Redesigning a minibinder against a bacterial endonuclease domain-containing protein

The target, a bacterial endonuclease domain-containing protein: MTEAERVLWEHLRAGRLGGWRFRRQHPVDRFVLDFYCPAARLAVELDGAQHHTPDGRARDTERDDWLRRRHGIRMLRFDNAKLLRQPDAVLDRIRQALDPR

The starting minibinder: MKTAEQLEIEKIAEKVAEYLEEKLNKKFGKEVKVEVDYDYGPDDVDAEISFNYEGGKINVTNFYADEDLTEDDLIEIVDKYLKAKGI

Folding the sequences together gives this model.
């Protein structure tokens, strides 16, 4: 588990983000989601540099399409560096996705 | 002093951890210790189940107190995680 993943999990666990219940390392079909809120069908992933390559983006697109079509799961992605430098901004984006109103 | 919610999640987590430990011991042919990490926060209470293998910590699942999930539901989630990871 990366430092970024550990930092985010400490903000998400035990209902700390607006009472929303997150799971981590949540299995769906052949995939394992970094963080997942079942009530909102929202997955959050932290990406390393490999996700910014053309091959990495293509795999992400295929996975995200599968999750959306088969399970209605929405995906938010953030860079590890973004989370470590601006954790409040990441948490605000997650909050908005959980409750768009 | 523990609340009823804390006692319930500990009871469930211990049973799920026992299932996982037995399965891992059979899989790897040696004793693998499963750990449970509780977070008793003011807004909610959760438990996280993990094990250490070859110098790394592997997080298997987490769940919440009074969540509408049975022990069997959690065992199914554990099994799906292990299958997805090839364990």
């Amino acid at each position: 588990m990366t430092e970024a993943e550990r930092v985010l999990w400490e903000h998400l666990r035990a209902g700390r983000l607006g009472g929303w219940r997150f799971r981590r390392q949540h299995p769906v079909d052949r995939f394992v989601l970094d963080f997942y809120c079942p009530a909102a069908r929202l997955a959050v992933e932290l990406d390393g540099a490999q996700h910014h390559t053309p091959d990495g983006r293509a795999r992400d697109t295929e996975r995200d399409d599968w999750l959306r079509r088969r399970h209605g799961i929405r995906m938010l992605r953030f860079d590890n560096a973004k989370l470590l430098r601006q954790p409040d901004a990441v948490l605000d984006r997650i909050r908005q996705a959980l409750d768009p109103r | 002093m523990k609340t009823a919610e804390q006692l319930e999640i500990e009871k469930i987590a211990e049973k799920v951890a026992e299932y996982l430990e037995e399965k891992l011991n059979k899989k790897f042919g040696k004793e693998v210790k499963v750990e449970v990490d509780y977070d008793y926060g003011p807004d909610d209470v959760d438990a996280e189940i993990s094990f250490n293998y070859e110098g790394g910590k592997i997080n298997v699942t987490n769940f919440y107190a009074d969540e509408d999930l049975t022990e069997d539901d959690l065992i199914e989630i554990v099994d799906k995680y292990l299958k997805a990871k090839g364990i």

None of these binders has been made or tested, so every structure and binding effect here is a computed prediction.

The first variant changes N59, which sits on the binder's third strand and both hydrogen-bonds to and rests against the target's R24. In what direction, if any, does N59->S move binding?

Prediction: Upward. Serine only grazes the target's M1, R24 and Q25, and the binder's E48 loses its salt bridge to R24, so the contacts don't explain the gain. This variant becomes the parent sequence, the best design so far and the basis for further changes.

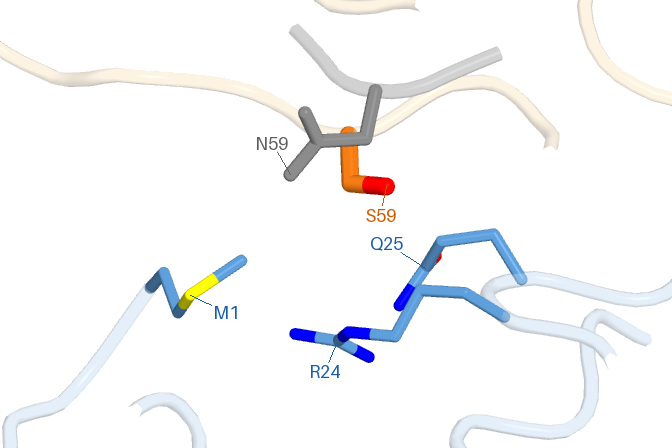
N59->S beside the target's M1, R24 and Q25, with the old side chain gray, the new one orange and target residues blue. Only one of the repeated predictions is pictured each time, with dashes for its possible hydrogen bonds; the description keeps to bonds found in a majority of the models.

D43, in a binder loop, brushes the target's A14, G15 and R16. What does D43->S do to target engagement?

Prediction: Probably no change. Serine still skims A14 and G15, which suggests that the negative charge contributes little here. The parent sequence keeps D43.

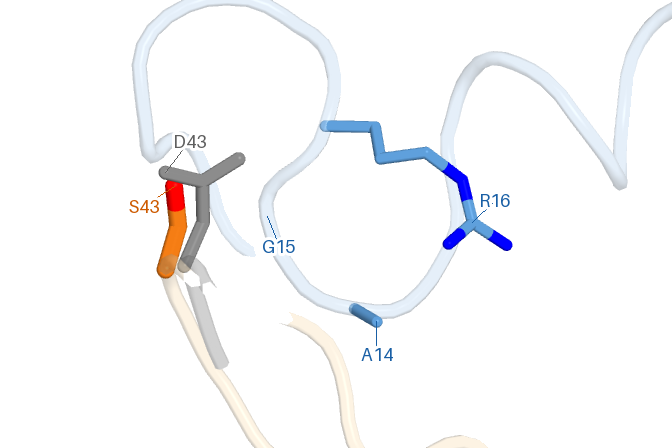
D43->S with the target's A14, G15 and R16.

A65 lies in the loop after the binder's third strand, where its backbone hydrogen-bonds to the target's R21. Does A65->V improve binding, or is it a liability?

Prediction: It's a major liability, and alanine stays. Valine makes no lasting contact with the target. The binder also loses D44's backbone hydrogen bond to A14, E48's contact with W9 and I77's with P27. A branched side chain may distort this loop enough to shift the whole binder.

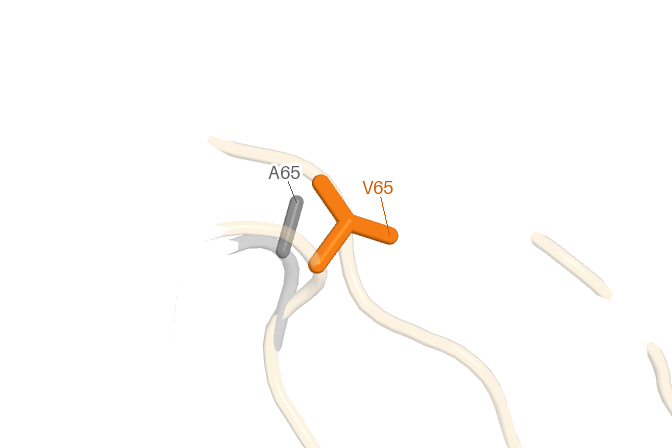
A65->V, with no target residue near enough to draw.

In the same binder loop, E67 forms a salt bridge with the target's R23. Is the E67->Q variant worse at binding than the parent sequence?

Prediction: Yes, far worse, and no reliable bound structure emerges. Glutamine is about the size of glutamate but neutral, so the charge pairing with R23 is probably what matters. E67 is retained.

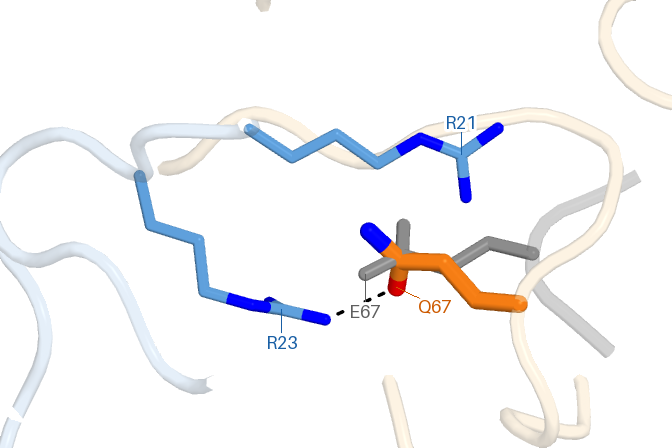
E67->Q with the target's R21 and R23.

Back at the binder's A65, with its backbone hydrogen bond to the target's R21, does binding get worse or better with A65->Y?

Prediction: Worse, most likely, though less so than with valine. Tyrosine preserves the backbone bond and its ring adds no contact, so the interface doesn't show the cause. Both results are consistent with a loop that prefers a small residue, and A65 remains.

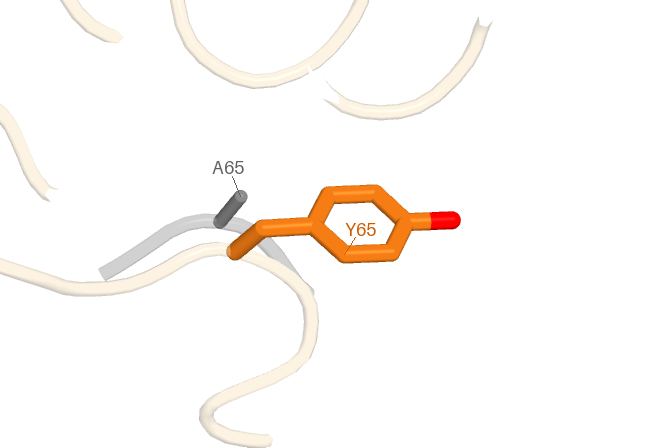
A65->Y, with no target residue within drawing range.

Farther along that binder loop, L69 has only a glancing contact with the target's R23. Which way, if at all, does L69->P move binding?

Prediction: Sharply downward, so the change is dropped. Proline has no stable target contact, and the binder loses Y64's packing against F22, A65's hydrogen bond to R21 and Y81's contact with V32. Proline restricts the backbone, and may reshape a loop that positions other interface residues.

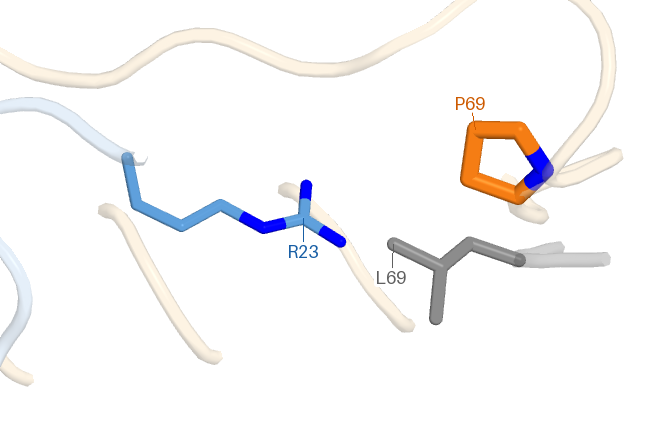
L69->P next to the target's R23.

The next variant is D37->I/S59->R/N62->D/Y64->E. On the binder's first strand, D37 makes a salt bridge and a backbone hydrogen bond with the target's R13. On the third, S59 lightly touches M1, R24 and Q25, while N62 lies against W9 and R23 and hydrogen-bonds to the backbone of F22 and R24. Y64 rests on A14, R21 and F22 and also bonds to F22's backbone. What is the consequence for target engagement?

Prediction: Probably much weaker engagement, with no dependable model of the complex. Losing the amide at 62 or the ring at 64 could do it, as could placing an arginine near the target's R24, but this variant can't separate the causes. None of the changes is kept.

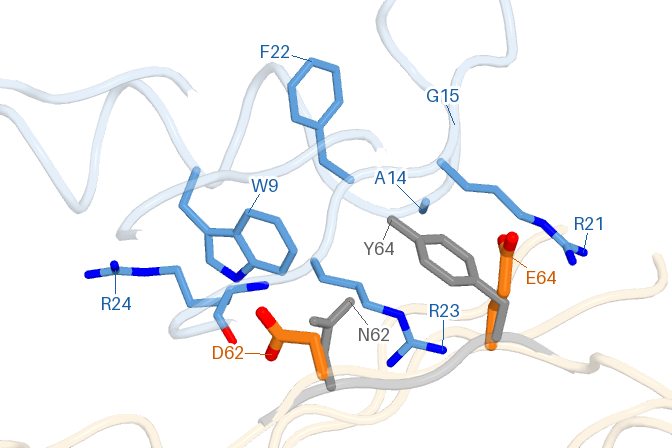
Y64->E and N62->D laid onto the parent's pose, with the target's W9, A14, G15, R21, F22, R23 and R24.

D46, on the binder's second strand, sits against the target's R13 and A14, forming a salt bridge with R13 and a hydrogen bond to A14's backbone. Is D46->M an improvement or a liability?

Prediction: It improves binding greatly and enters the parent sequence. Methionine gives up the polar bonds but lies across W9, R13 and A14. A tryptophan ring, an arginine's hydrocarbon stem and an alanine methyl make a greasy patch, which probably suits a flexible nonpolar chain better than a carboxylate.

The neighbors adjust too. The binder's D43 settles against G15, S59 against R24, and E48 regains its salt bridge to R24. D37 lets go of R13, and D39 no longer sits near the like charge of the target's E10.

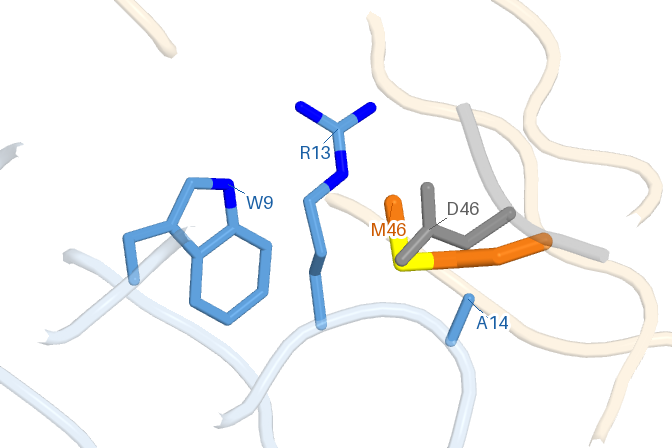
D46->M with the target's W9, R13 and A14.

Now consider D39->N/D44->M/K80->W/A84->D. On the binder's first two strands, D39 pairs with the target's R13 and R16, D44 pairs with R21, and both touch A14. On its second helix, K80 leans on P27, and A84 just reaches D29, R30 and V32. Does this variant bind worse than the parent sequence?

Prediction: Yes, much worse, and it can't be placed on the target with confidence. Removing acidic partners for the target's arginines is a plausible cause, as is adding an acid near its D29, though neither is tested alone. The parent sequence stands.

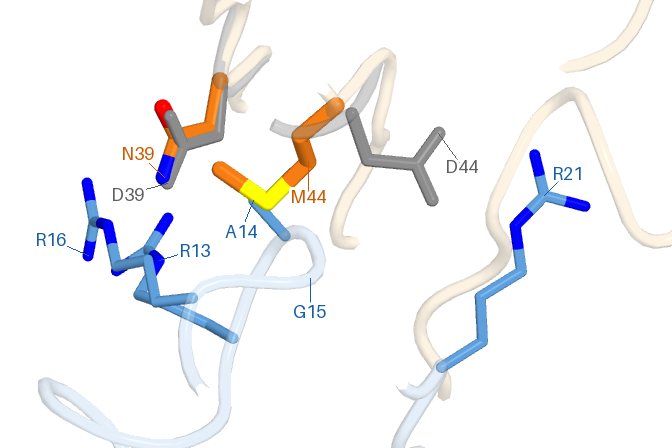
D39->N and D44->M overlaid on the parent's pose, with the target's R13, A14, G15, R16 and R21.

The binder's N62 still nestles against the target's W9 and R23 and hydrogen-bonds to the backbone of F22 and R24. Does binding get better or worse with N62->D alone?

Prediction: Much worse, most likely, with no trustworthy bound pose. Aspartate has nearly the same shape as asparagine but can't donate a hydrogen bond to a backbone carbonyl, and that may outweigh any attraction to nearby arginines. This change could by itself account for the earlier loss in the variant that contained it. N62 stays.

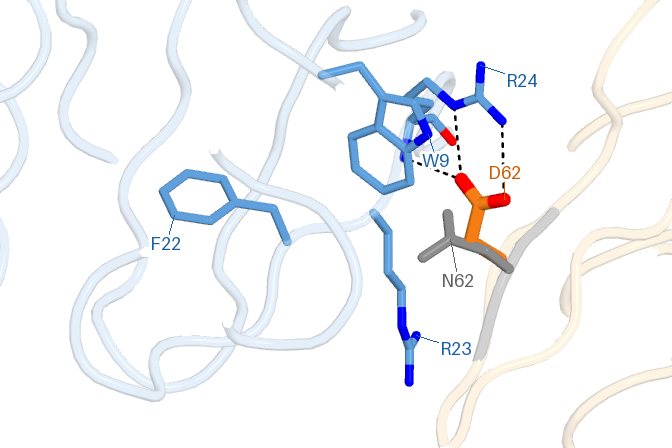
N62->D with the target's W9, F22, R23 and R24.

E48, on the binder's second strand, forms a salt bridge with the target's R24. In what direction does E48->N push binding, if any?

Prediction: Steeply downward, so glutamate is kept. The shorter, neutral asparagine only brushes W9 and R24, and the binder's S59 also loses its packing against R24. With M46 in place, this position appears to need glutamate's charge, its reach or both.

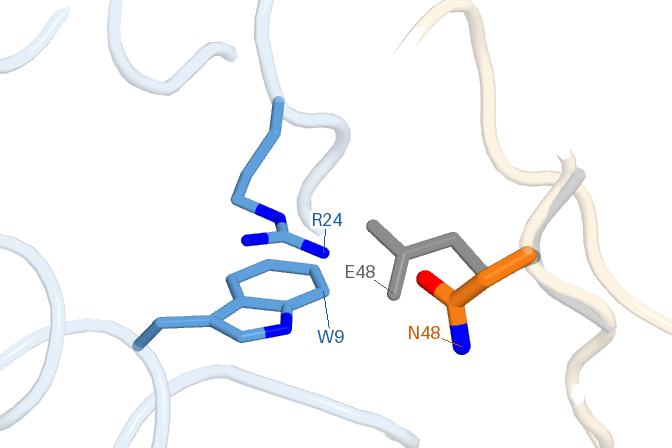
E48->N beside the target's W9 and R24.

E48->P/N62->D/L69->W/K85->N alters the binder's salt bridge to R24, its asparagine at the target's backbone and the loop leucine that skims R23. It also replaces K85, which reaches from the second helix to hydrogen-bond with the target's Q25 and rest on V32. How does target engagement respond?

Prediction: It's probably far weaker, and the complex has no convincing structure. N62->D is enough to do this alone, and proline both removes E48's charge and fits poorly in a strand. The result says little about positions 69 and 85, and the variant is set aside.

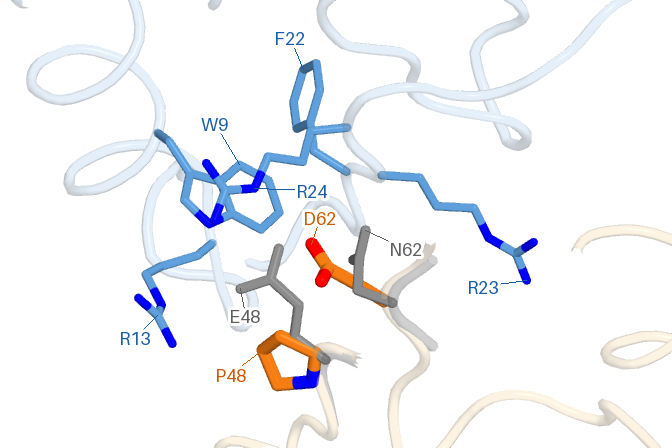
N62->D and E48->P placed on the parent's pose, with the target's W9, R13, F22, R23 and R24.

Since M46 arrived, D37 on the binder's first strand has had no steady contact with the target. Does D37->N help binding, or hurt it?

Prediction: Neither; it's about neutral. Asparagine doesn't engage the target either, so the charge here seems dispensable. The binder's D44 picks up a backbone hydrogen bond to the target's A14, but the parent sequence stays as it is.

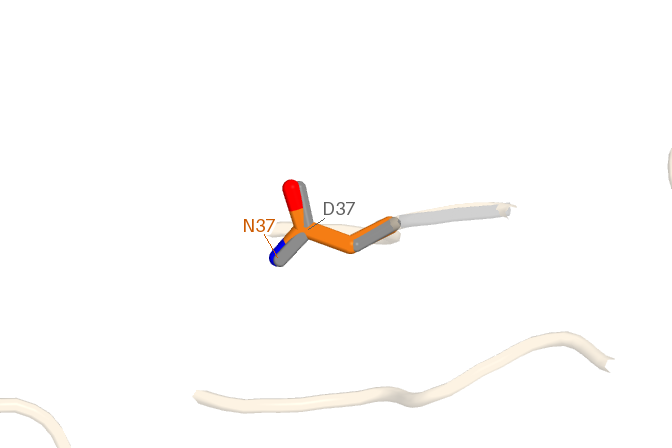
D37->N, with no target residue close enough to show.

N62->E puts a longer, acidic side chain where the binder's asparagine meets the target's W9, R23 and the backbone of F22 and R24. Is this variant a worse binder than the parent sequence?

Prediction: Yes, by a wide margin, and its position on the target is uncertain. Like aspartate, glutamate lacks a side-chain hydrogen bond donor, and extra reach toward the arginines apparently doesn't compensate. The change is discarded.

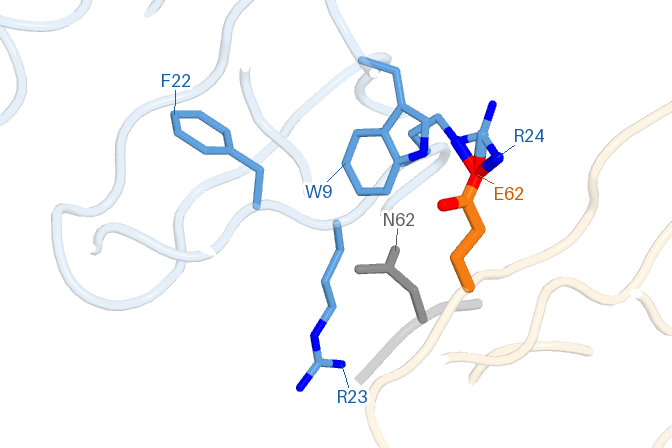
N62->E with the target's W9, F22, R23 and R24.

N62->Q keeps the amide that the binder uses to bond with the backbone of the target's F22 and R24, but sets it one carbon farther out. Does binding get worse or better?

Prediction: Far worse, most likely, again without a reliable pose. Taken together, the substitutions here suggest that the site needs both an amide and a short side chain. Asparagine keeps its place.

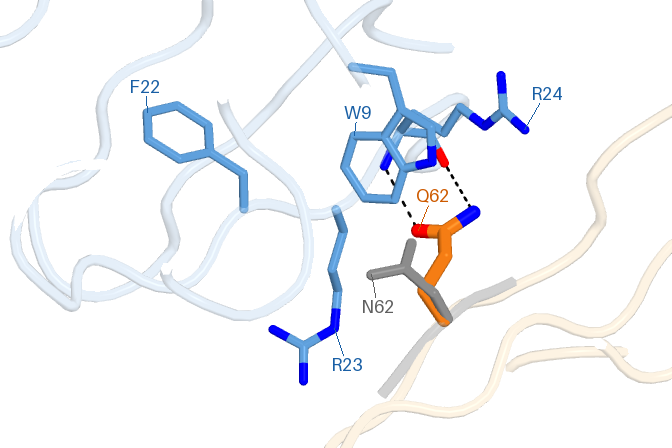
N62->Q with the target's W9, F22, R23 and R24.

In I12->L/E21->K/D37->N/I77->L, the binder's I12 and E21, on its first helix, and D37 have no lasting target contact. I77, on its second helix, sits against the target's P27. Which way, if either, does this variant move binding?

Prediction: Upward, and all four changes are adopted. The first three positions stay clear of the target, while L77 only grazes R23, H26 and P27. The contacts don't account for the gain. D37->N is neutral alone, and the others aren't tested separately, so no single change gets the credit.

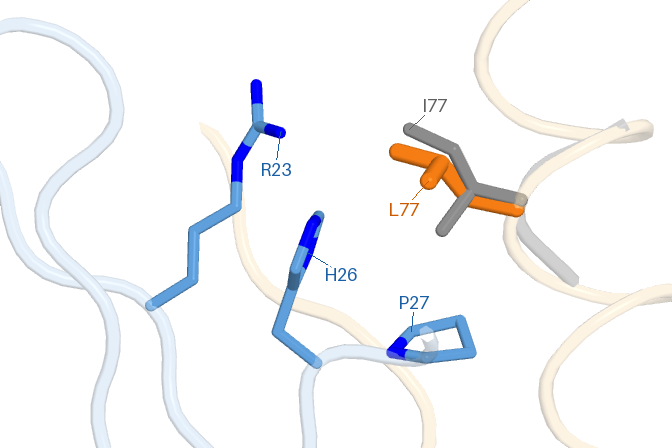
I77->L with the target's R23, H26 and P27.

That variant is the best overall. It carries I12->L/E21->K/D37->N/D46->M/N59->S/I77->L, has a confidently modelled interface and is predicted to bind far better than the starting design.

The final sequence: MKTAEQLEIEKLAEKVAEYLKEKLNKKFGKEVKVEVNYDYGPDDVMAEISFNYEGGKISVTNFYADEDLTEDDLIELVDKYLKAKGI

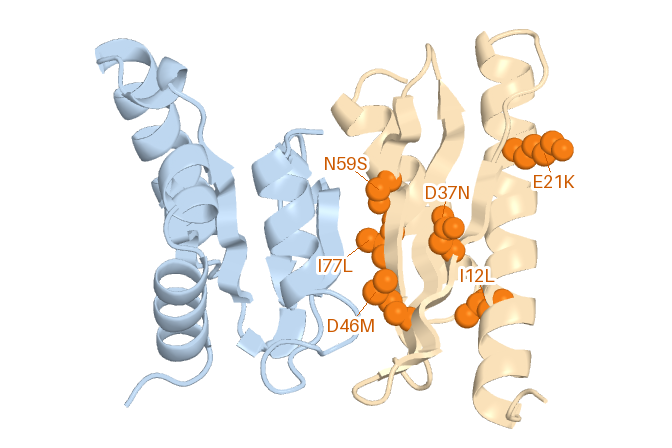
The whole final complex, with the target pale blue, the binder pale orange and side chains that differ from the start as orange spheres.

For this target, the predictions favor acidic side chains facing its arginines. The binder's E48 at R24 and E67 at R23 have the firmest support, since a neutral replacement for either is very costly. D39 at R13 and R16, and D44 at R21, fit the pattern but are never changed alone. The patch formed by the target's W9, R13 and A14 instead favors a nonpolar methionine at binder position 46, even at the price of a salt bridge.

Against the target's strand from F22 to R24, the models favor asparagine at binder position 62, and serine does better than asparagine at 59. The binder's Y64 covers A14, R21 and F22, while K80, Y81 and K85 lie over Q25, P27 and V32, though none of these is tested individually. Positions 37 and 43 tolerate a small neutral residue. The changes predicted to be worth avoiding are an acid or a longer amide at 62, loss of charge at 48 or 67, a bulkier residue at 65 and proline at 69.